Mutating a nanobody against a bacterial DUF892 family protein

Target, a bacterial DUF892 family protein: MSQLITTYLQDHLAGSTAGIESFDRVAEGHSDEAVRSVVAALADEVRADKASLEGIMERIGAKPSTVKNAGAWLGEKAGRLKPNERLAQRSPLSDLVELEMLVTAVHGKGLLWKGLVQLNDQRLDLAELEELARRADHQEATLEELRRSQVGKLLVE

Starting nanobody (the binder), numbered sequentially along its chain: QWQLVESGGGLVQAGGSLRLSCTASGFTISSYYMGWYRQTAGNEREWVAWINREDYAIYADSVKGRFTISRDNAKNTVYLQMNSLKPEDTAVYYCAALYISVEESYAKIYWGQGTPVTVSS

The predicted pose of the binder on its target:
Amino acid sequence: MSQLITTYLQDHLAGSTAGIESFDRVAEGHSDEAVRSVVAALADEVRADKASLEGIMERIGAKPSTVKNAGAWLGEKAGRLKPNERLAQRSPLSDLVELEMLVTAVHGKGLLWKGLVQLNDQRLDLAELEELARRADHQEATLEELRRSQVGKLLVE
Amino acid sequence: QWQLVESGGGLVQAGGSLRLSCTASGFTISSYYMGWYRQTAGNEREWVAWINREDYAIYADSVKGRFTISRDNAKNTVYLQMNSLKPEDTAVYYCAALYISVEESYAKIYWGQGTPVTVSS
């Protein structure tokens, strides 16, 4: 078993855990009901995608890392994860920036699936990975459309 | 004035099937994400399924494999085919249209009035 593929999958699993927490925060705290409702539905998909990653790891013998900090991983790979003072107090900026973080996180998940498709390792189910990549593309497209609908909040005084 | 009107609800035995319809007036569903939600007494609305403008559909885990969302743009109608129904599926089912406007900088869900579904043991 390559240590590098195990590490790569462990890093993404930690990231998916932190990503789900971010989806849940937006689903609970976003000012627009429509955004909350759609993000909540996507959070369910993202949870299923994490379960799929766990299943892939189990089938190839890559064990989860119990020591990785999901928050630190997202802060390192996708920029700041932990809220700053501004994000802890909701503002019109929070509505936009939080969606940007979700777009970025789902894009990174999509890169995982596409990388595994290209790797073409016999232990991996190619049809499953291609479906996961398609799911990530649709999640990202939806989040990007929601994000664009919030850009006008930059002009709020 | 535009509306969403659901129909097709009713009483059905466990294991049975039901087809819900939602007809839109005043707007064209082909331009919207369309969805179904459900609500039991004392709880918030729960997402069931939605379908994007290109007919890509996603489903809640609790209904995946049993329910199918589809639409007929010519009839301005969205459907929910519900198979292998369980008592847990008992709820008021709501049609939803998701409006997303970049130009106006908002997103909004437009709701129908709901159609009750009861699945008996």
């Amino acid at each position: 078993m390559s240590q590098l593929i195990t590490t790569y999958l462990q890093d993404h699993l930690a990231g998916s855990t932190a990503g789900i927490e971010s989806f849940d925060r937006v689903a609970e705290g976003h000012s627009d009901e429509a955004v909350r409702s759609v993000v909540a539905a996507l959070a369910d998909e993202v949870r299923a995608d994490k379960a799929s990653l766990e299943g892939i790891m189990e089938r190839i013998g890559a064990k989860p890392s119990t020591v990785k900090n999901a928050g630190a991983w997202l802060g390192e790979k996708a920029g700041r994860l932990k809220p700053n003072e501004r994000l802890a107090q909701r503002s019109p900026l929070s509505d936009l920036v939080e969606l940007e973080m979700l777009v970025t996180a789902v894009h990174g998940k999509g890169l995982l699936w596409k990388g595994l498709v290209q790797l073409n390792d016999q232990r991996l189910d190619l049809a499953e990975l291609e479906e996961l990549a398609r799911r990530a593309d649709h999640q990202e497209a939806t989040l990007e459309e929601l994000r664009r609908s919030q850009v006008g909040k930059l002009l709020v005084e | 004035q535009w509306q969403l009107v659901e129909s097709g609800g009713g009483l059905v035995q466990a294991g049975g099937s039901l087809r819900l319809s939602c007809t839109a007036s005043g707007f064209t569903i082909s331009s919207y994400y369309m969805g179904w939600y459900r609500q039991t007494a004392g709880n918030e609305r729960e997402w069931v399924a939605w379908i994007n403008r290109e007919d890509y559909a996603i489903y809640a885990d609790s209904v995946k494999g049993r329910f199918t969302i589809s639409r007929d743009n010519a009839k301005n109608t969205v459907y929910l085919q519900m198979n292998s129904l369980k008592p847990e599926d008992t709820a008021v089912y709501y049609c939803a249209a998701l409006y997303i406007s970049v130009e106006e900088s908002y997103a909004k869900i437009y709701w129908g009035q709901g159609t009750p579904v009861t699945v008996s043991s």

All structures and changes in binding described here are computer predictions, with nothing measured in a laboratory.

Variant 1 is Y33D+I100L. In the starting binder, Tyr33 of CDR1 rests against target Thr142 and hydrogen-bonds to target Glu145, while Ile100 of CDR3 lies against target Glu145 and Leu146. How do these mutations alter the interaction?

Result: The predicted interaction is diminished, so the starting binder remains the parent sequence. The binder shifts position, and its Leu100 keeps the Glu145 contact but loses Leu146. Asp33 puts a negative charge beside target Glu145, probably replacing a hydrogen bond with repulsion, though either mutation could contribute.

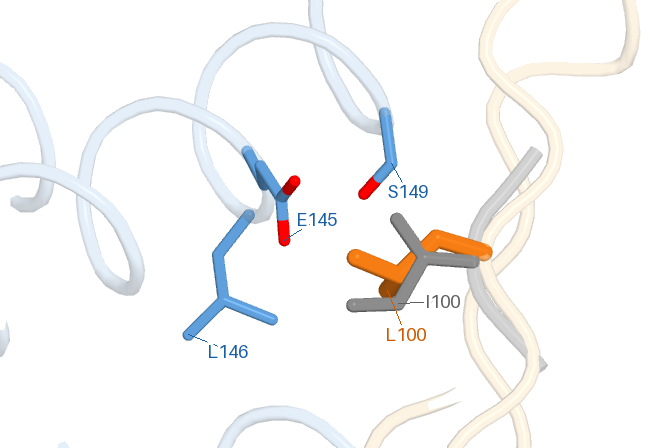
Close-up of I100L, with the old side chain gray, the new one orange, and target Glu145, Leu146 and Ser149 blue. Dashes in these pictures mark polar contacts in a single prediction; a bond that most other predictions lack is treated as absent in the text.

Variant 2 is R53H+K108F. Binder Arg53, in CDR2, forms a salt bridge with target Glu145, and Lys108, in CDR3, grazes target Ala34. Does this pair increase affinity?

Result: No, predicted affinity falls sharply, and no reliable binding position emerges. Histidine is shorter than arginine and mostly uncharged, so loss of the salt bridge is a plausible cause.

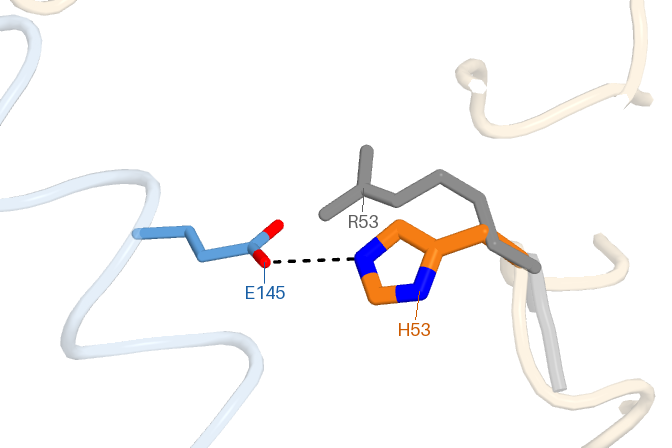
Close-up of R53H with target Glu145.

Variant 3 is Y56L+S101H. Binder Tyr56, in CDR2, lies against target Arg134 and His138, while Ser101, in CDR3, only brushes target Ser149. What is the binding outcome?

Result: Impaired binding is predicted, with the new contacts uncertain. Leucine may be a poor substitute for a flat ring against these target side chains, but its effect is not isolated.

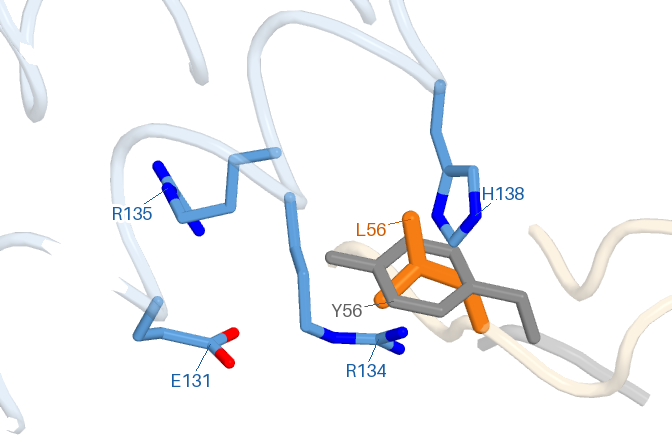
Close-up of Y56L with target Glu131, Arg134, Arg135 and His138.

Variant 4 is I100F+S101L. Binder Ile100 sits against target Glu145 and Leu146, and neighbouring Ser101 just reaches target Ser149. Does the variant hold the target more tightly?

Result: Seemingly not; its predicted grip loosens greatly, and it cannot be placed with confidence. Two larger side chains in a row may crowd CDR3 against the target helix.

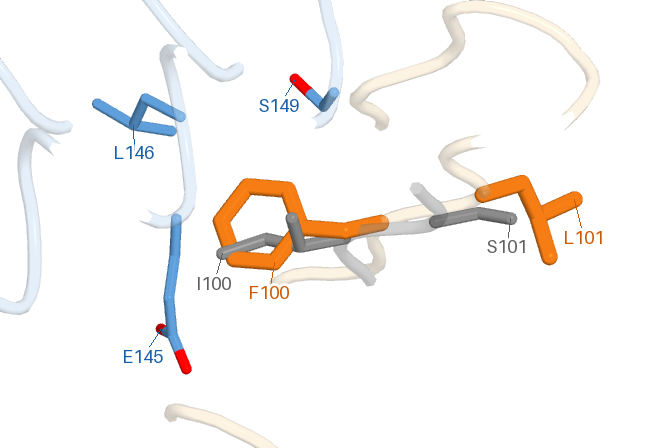
Close-up of I100F+S101L with target Glu145, Leu146 and Ser149.

Variant 5 is S101H+K108V. Binder Ser101 and Lys108 make glancing contact with target Ser149 and Ala34, respectively. What happens to the interaction?

Result: The predicted interaction is essentially unaltered, and the parent sequence stays. Both new side chains remain peripheral, which probably explains the tolerance. Elsewhere, binder Leu98 gains contact with target Ala34, and binder Ile109 and Trp111 with target Glu33, without evident benefit. Since His101 is tolerated here, Y56L becomes the likelier cause of the loss in variant 3.

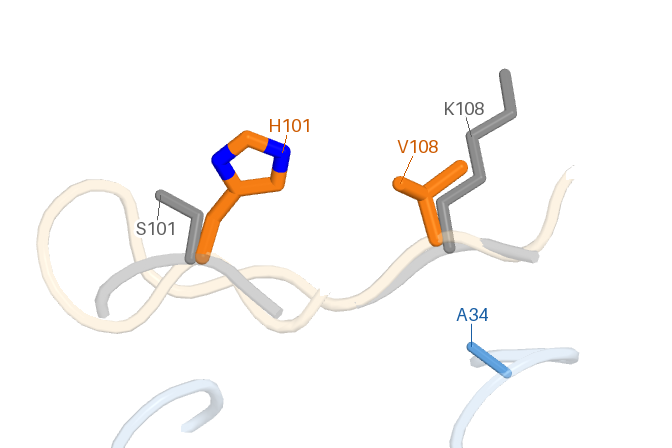
Close-up of S101H+K108V with target Ala34.

Variant 6 is Y33H+A107Y. Binder Tyr33 engages target Thr142 and Glu145, while Ala107, in CDR3, lightly touches target Asp32, Ala34, Val35, Leu146 and Ser149. Is there a gain in affinity?

Result: No, computed affinity is much reduced, and the binding position is uncertain. With so many close neighbours, position 107 may lack room for tyrosine. The shorter His33 might also miss the hydrogen bond to target Glu145.

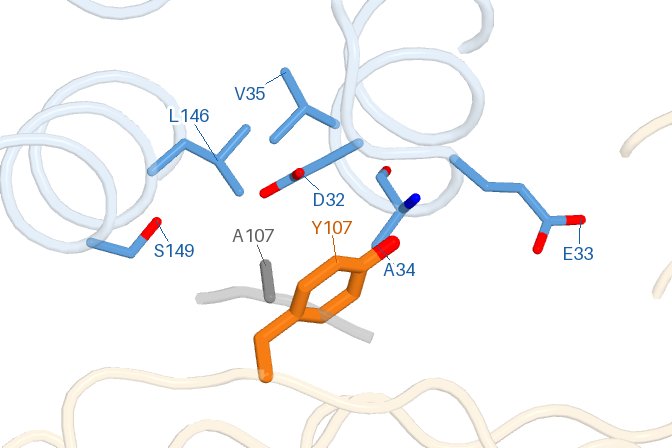
Close-up of A107Y, laid onto the parent's pose, with target Asp32, Glu33, Ala34, Val35, Leu146 and Ser149.

Variant 7 is S105Y+I109L, both in CDR3. Binder Ser105 hydrogen-bonds to the backbone of target Gly152, and Ile109 rests on target Ala34. Does the grip tighten?

Result: Seemingly yes; the predicted grip is far tighter, and this becomes the parent sequence. Binder Tyr105 lies against Gly152, whose lack of a side chain probably leaves a flat patch suited to a ring. Binder Leu109 contacts both target Glu33 and Ala34. In addition, binder Leu98 meets Ala34 and framework Trp111 hydrogen-bonds to Glu33. Similar gains near Glu33 bring no benefit in variant 5, which hints at a role for Tyr105 without isolating it.

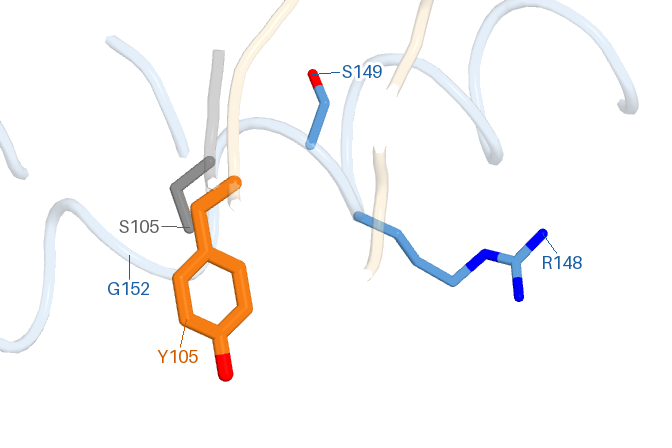
Close-up of S105Y with target Arg148, Ser149 and Gly152.

Variant 8 is R53Y+I58K, both in CDR2. Binder Arg53 pairs with the charge of target Glu145, and Ile58 leans on target Glu45. How does binding fare?

Result: Predicted binding is severely impaired. Tyr53 touches and hydrogen-bonds to Glu145, and Lys58 keeps the Glu45 contact and adds a salt bridge. However, binder Leu98 loses its packing with target Ala34, as does Leu109 with target Glu33. A new salt bridge apparently need not compensate for an old one, perhaps because lysine must shed water to occupy a formerly nonpolar position.

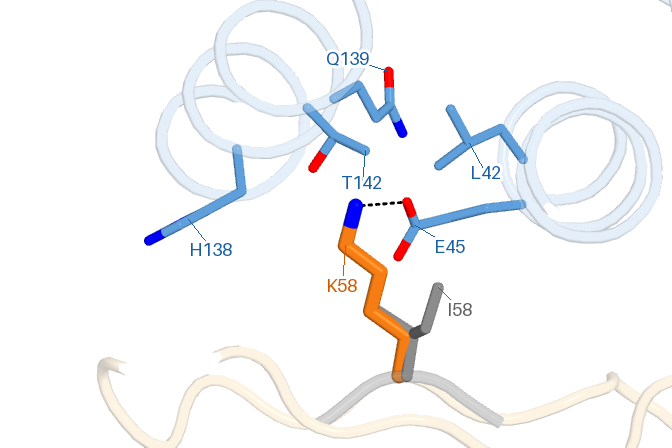
Close-up of I58K with target Leu42, Glu45, His138, Gln139 and Thr142.

Variant 9 is Y32F+S101N. Binder Tyr32, in CDR1, has no consistent contact with the target, and Ser101 skims target Ser149. How does the interaction respond?

Result: The predicted interaction is enhanced, and both mutations join the parent sequence. Phe32 still makes no consistent contact, Asn101 still only skims Ser149, and binder Leu98 eases away from target Ala34. These contacts do not explain the improvement.

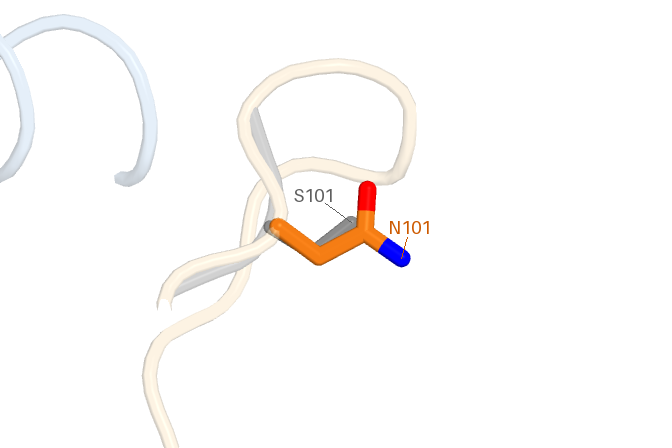
Close-up of S101N, with no target residue near enough to be drawn.

Variant 10 is F32Y+D55G. Neither binder Phe32 nor Asp55, in CDR2, steadily touches the target. Do these mutations raise affinity?

Result: No, predicted affinity is about the same, and the parent sequence is kept. Neither replacement engages the target either. Restoring Tyr32 at no apparent cost suggests that Asn101 matters more in variant 9, unless Gly55 masks a loss.

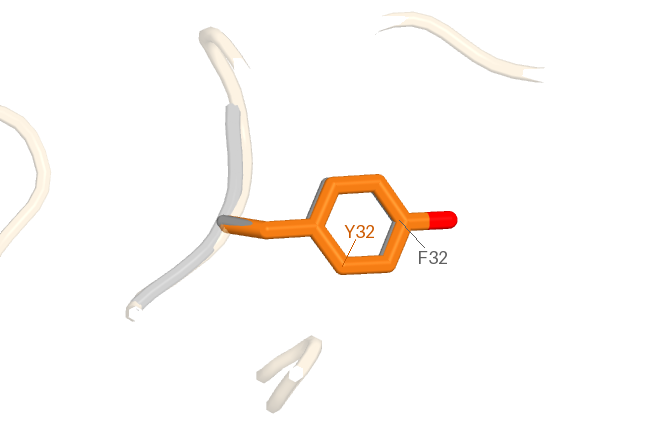
Close-up of F32Y, with no target residue near enough to be drawn.

Variant 11 is Y33T+I100W. Binder Tyr33 hydrogen-bonds to target Glu145, and Ile100 fits against target Glu145 and Leu146. What is the effect on binding?

Result: Modelled binding is greatly impaired. Thr33 has no lasting contact, and Trp100 touches and hydrogen-bonds to Glu145 but gives up Leu146. Binder Tyr56 gains target Arg135, yet framework Trp47 loses target Asp44, and binder Leu109 and Trp111 lose target Glu33. Such distant changes suggest that the bulky tryptophan, the missing tyrosine, or both disturb how the binder sits.

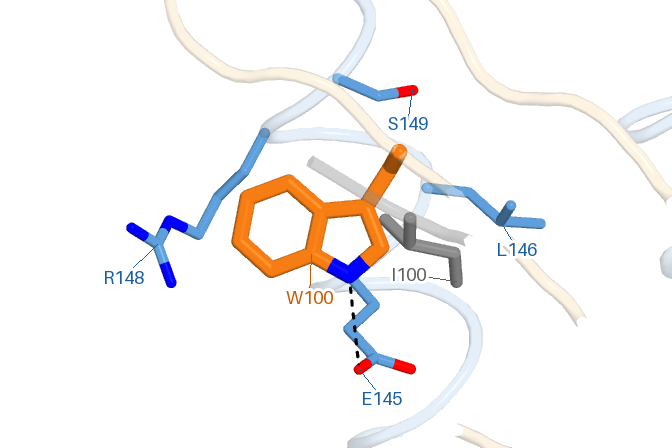
Close-up of I100W with target Glu145, Leu146, Arg148 and Ser149.

Variant 12 is I100R+A107N. Binder Ile100 contacts target Glu145 and Leu146, while Ala107 grazes target Asp32, Ala34, Leu146 and Ser149. Does this variant hold on more firmly?

Result: Seemingly not; its predicted hold is far weaker, with no dependable placement. Although arginine could in principle pair with Glu145, both replacements are larger and more polar, probably a poor match for the space around target Leu146.

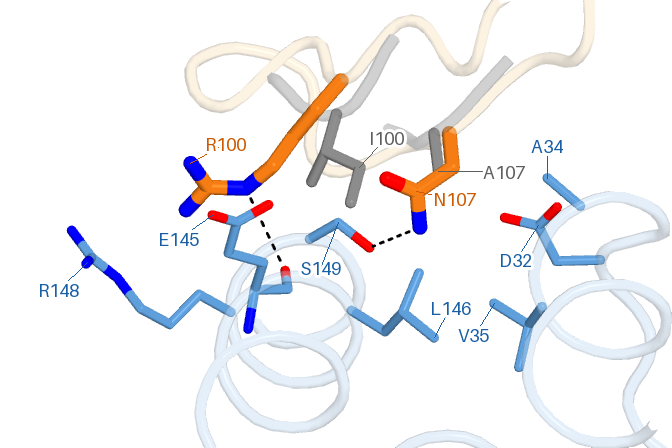
Close-up of I100R+A107N with target residues including Asp32, Ala34, Glu145, Leu146 and Ser149.

Variant 13 is L98E+L109N. Binder Leu98, in CDR3, brushes target Ala34 and Val38, and Leu109 lies against target Glu33 and Ala34. How does this pair change the interaction?

Result: The computed interaction is strongly diminished, and the contacts cannot be assigned reliably. Both mutations put polar groups beside a nonpolar patch, where they would likely lose water with little compensation.

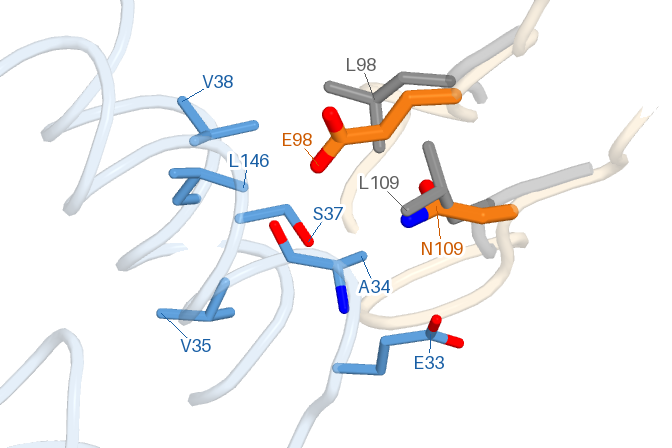
Close-up of L98E+L109N, laid onto the parent's pose, with target residues including Glu33, Ala34, Ser37 and Val38.

Variant 14 is I58E+N101H. Binder Ile58 rests against target Glu45, and Asn101 lightly meets target Ser149. Is this a gain-of-affinity variant?

Result: No, predicted affinity drops steeply, leaving no convincing bound arrangement. Repulsion between binder Glu58 and target Glu45 is a likely cause. Histidine at 101 is tolerated in variant 5, but here it replaces a possibly helpful asparagine.

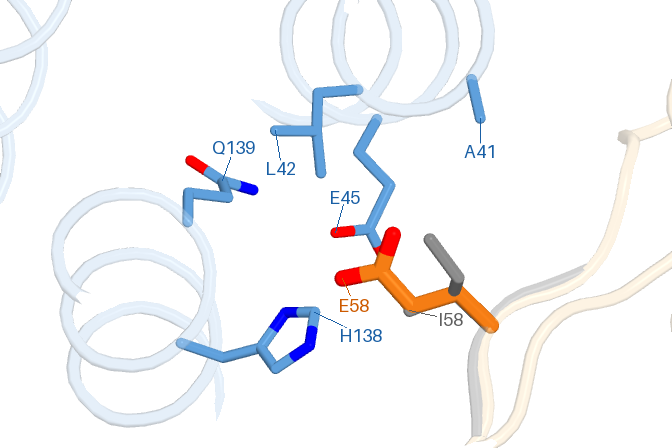
Close-up of I58E, laid onto the parent's pose, with target Ala41, Leu42, Glu45, His138 and Gln139.

Variant 15 is Y56L+L109N. Binder Tyr56 lies against target His138, and Leu109 against target Glu33 and Ala34. What binding outcome follows?

Result: Heavily impaired binding is predicted. Yet Leu56 keeps the His138 contact, Asn109 touches Ala34 and hydrogen-bonds to target Glu33 and Ser37, and binder Leu98 settles against target Val38. The new hydrogen bonds may merely replace bonds to water, at the expense of nonpolar burial. Each mutation also appears in an earlier weakened variant, so neither can be singled out.

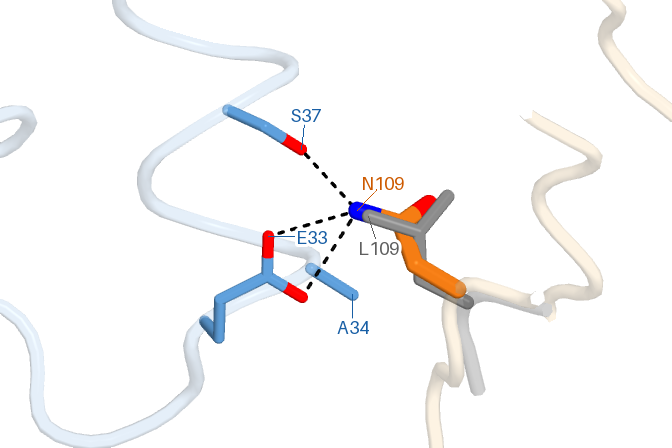
Close-up of L109N with target Glu33, Ala34 and Ser37.

Variant 16 is R53K+Y105G. Binder Arg53 makes the salt bridge to target Glu145, and Tyr105 covers target Gly152. Is the target held more tightly?

Result: Seemingly not; the modelled grip is much looser. Lys53 preserves the salt bridge, whereas Gly105 only grazes target Ser149. Added packing of binder Tyr33 against target Thr142, and Leu98 against target Val38, does not compensate. Losing the ring and making the loop more flexible are plausible costs, though lysine may also be an imperfect stand-in for arginine.

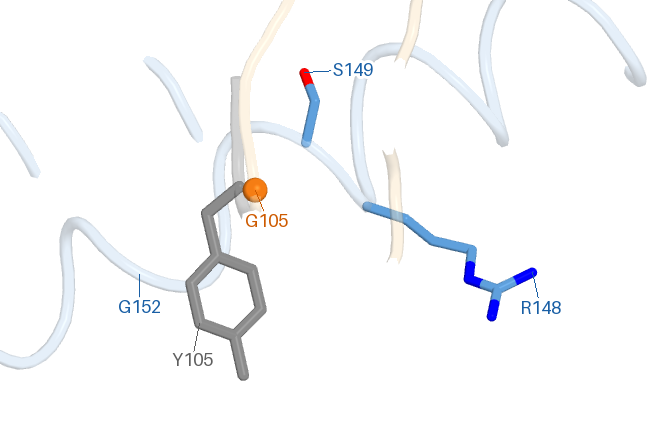
Close-up of Y105G with target Arg148, Ser149 and Gly152.

Variant 17 is Y33Q+Y105S. Binder Tyr33 donates a hydrogen bond to target Glu145, and Tyr105 rests on target Gly152. How is the interaction affected?

Result: The predicted interaction is greatly diminished. Gln33 hydrogen-bonds to target Thr142 and Glu145, and Ser105 touches Gly152 and bonds to its backbone. Further hydrogen bonds link binder Tyr37 to target Ser37, and binder Asn52 and Glu54 to target His138. However, binder Ile100 loses target Leu146, and Val102 loses target Arg148. The extra polar contacts apparently cannot replace the two rings and the CDR3 packing.

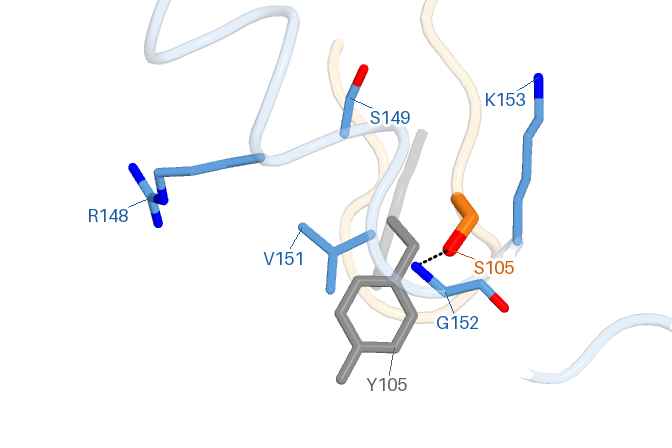
Close-up of Y105S with target Arg148, Ser149, Val151, Gly152 and Lys153.

The best design overall is variant 9, which carries Y32F+S101N+S105Y+I109L relative to the start. It is predicted to bind far better than the starting nanobody, and its interface is modelled with confidence.

Final sequence: QWQLVESGGGLVQAGGSLRLSCTASGFTISSFYMGWYRQTAGNEREWVAWINREDYAIYADSVKGRFTISRDNAKNTVYLQMNSLKPEDTAVYYCAALYINVEEYYAKLYWGQGTPVTVSS

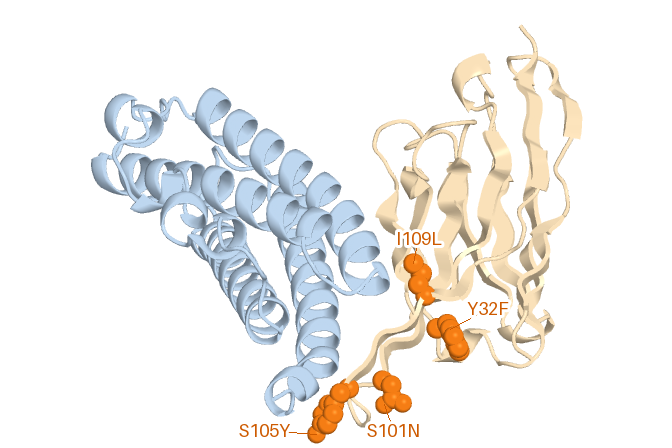
The whole final complex, with the target pale blue, the binder pale orange, and side chains that differ from the start as orange spheres.

The predictions favor a binder that combines polar contacts to target Glu145 with close packing along the target's helices. Because the mutations come in pairs, preferences at single positions are inferences. Glu145 appears best served by binder Tyr33 as a hydrogen-bond donor and Arg53 as a salt-bridge partner. Aromatic rings are favored at binder 105, over target Gly152, and at 56, beside target His138. Medium-sized aliphatic side chains suit three other sites: Ile100 against target Glu145 and Leu146, Ile58 against target Glu45, and Leu109 against target Glu33 and Ala34.

Binder Trp47, Val102, Tyr106 and Trp111 also contact the target, but no mutation tests them. Binder positions 32, 55, 101 and 108 are peripheral and accept some changes, with asparagine possibly preferred at 101.

The predictions disfavor acidic residues at binder 33 and 58, which face target glutamates, larger side chains at 100 and 107, and polar replacements for the leucines at 98 and 109. They also disfavor trading rings or nonpolar packing for extra hydrogen bonds or a new salt bridge, since several variants gain such bonds and are still predicted to bind far worse.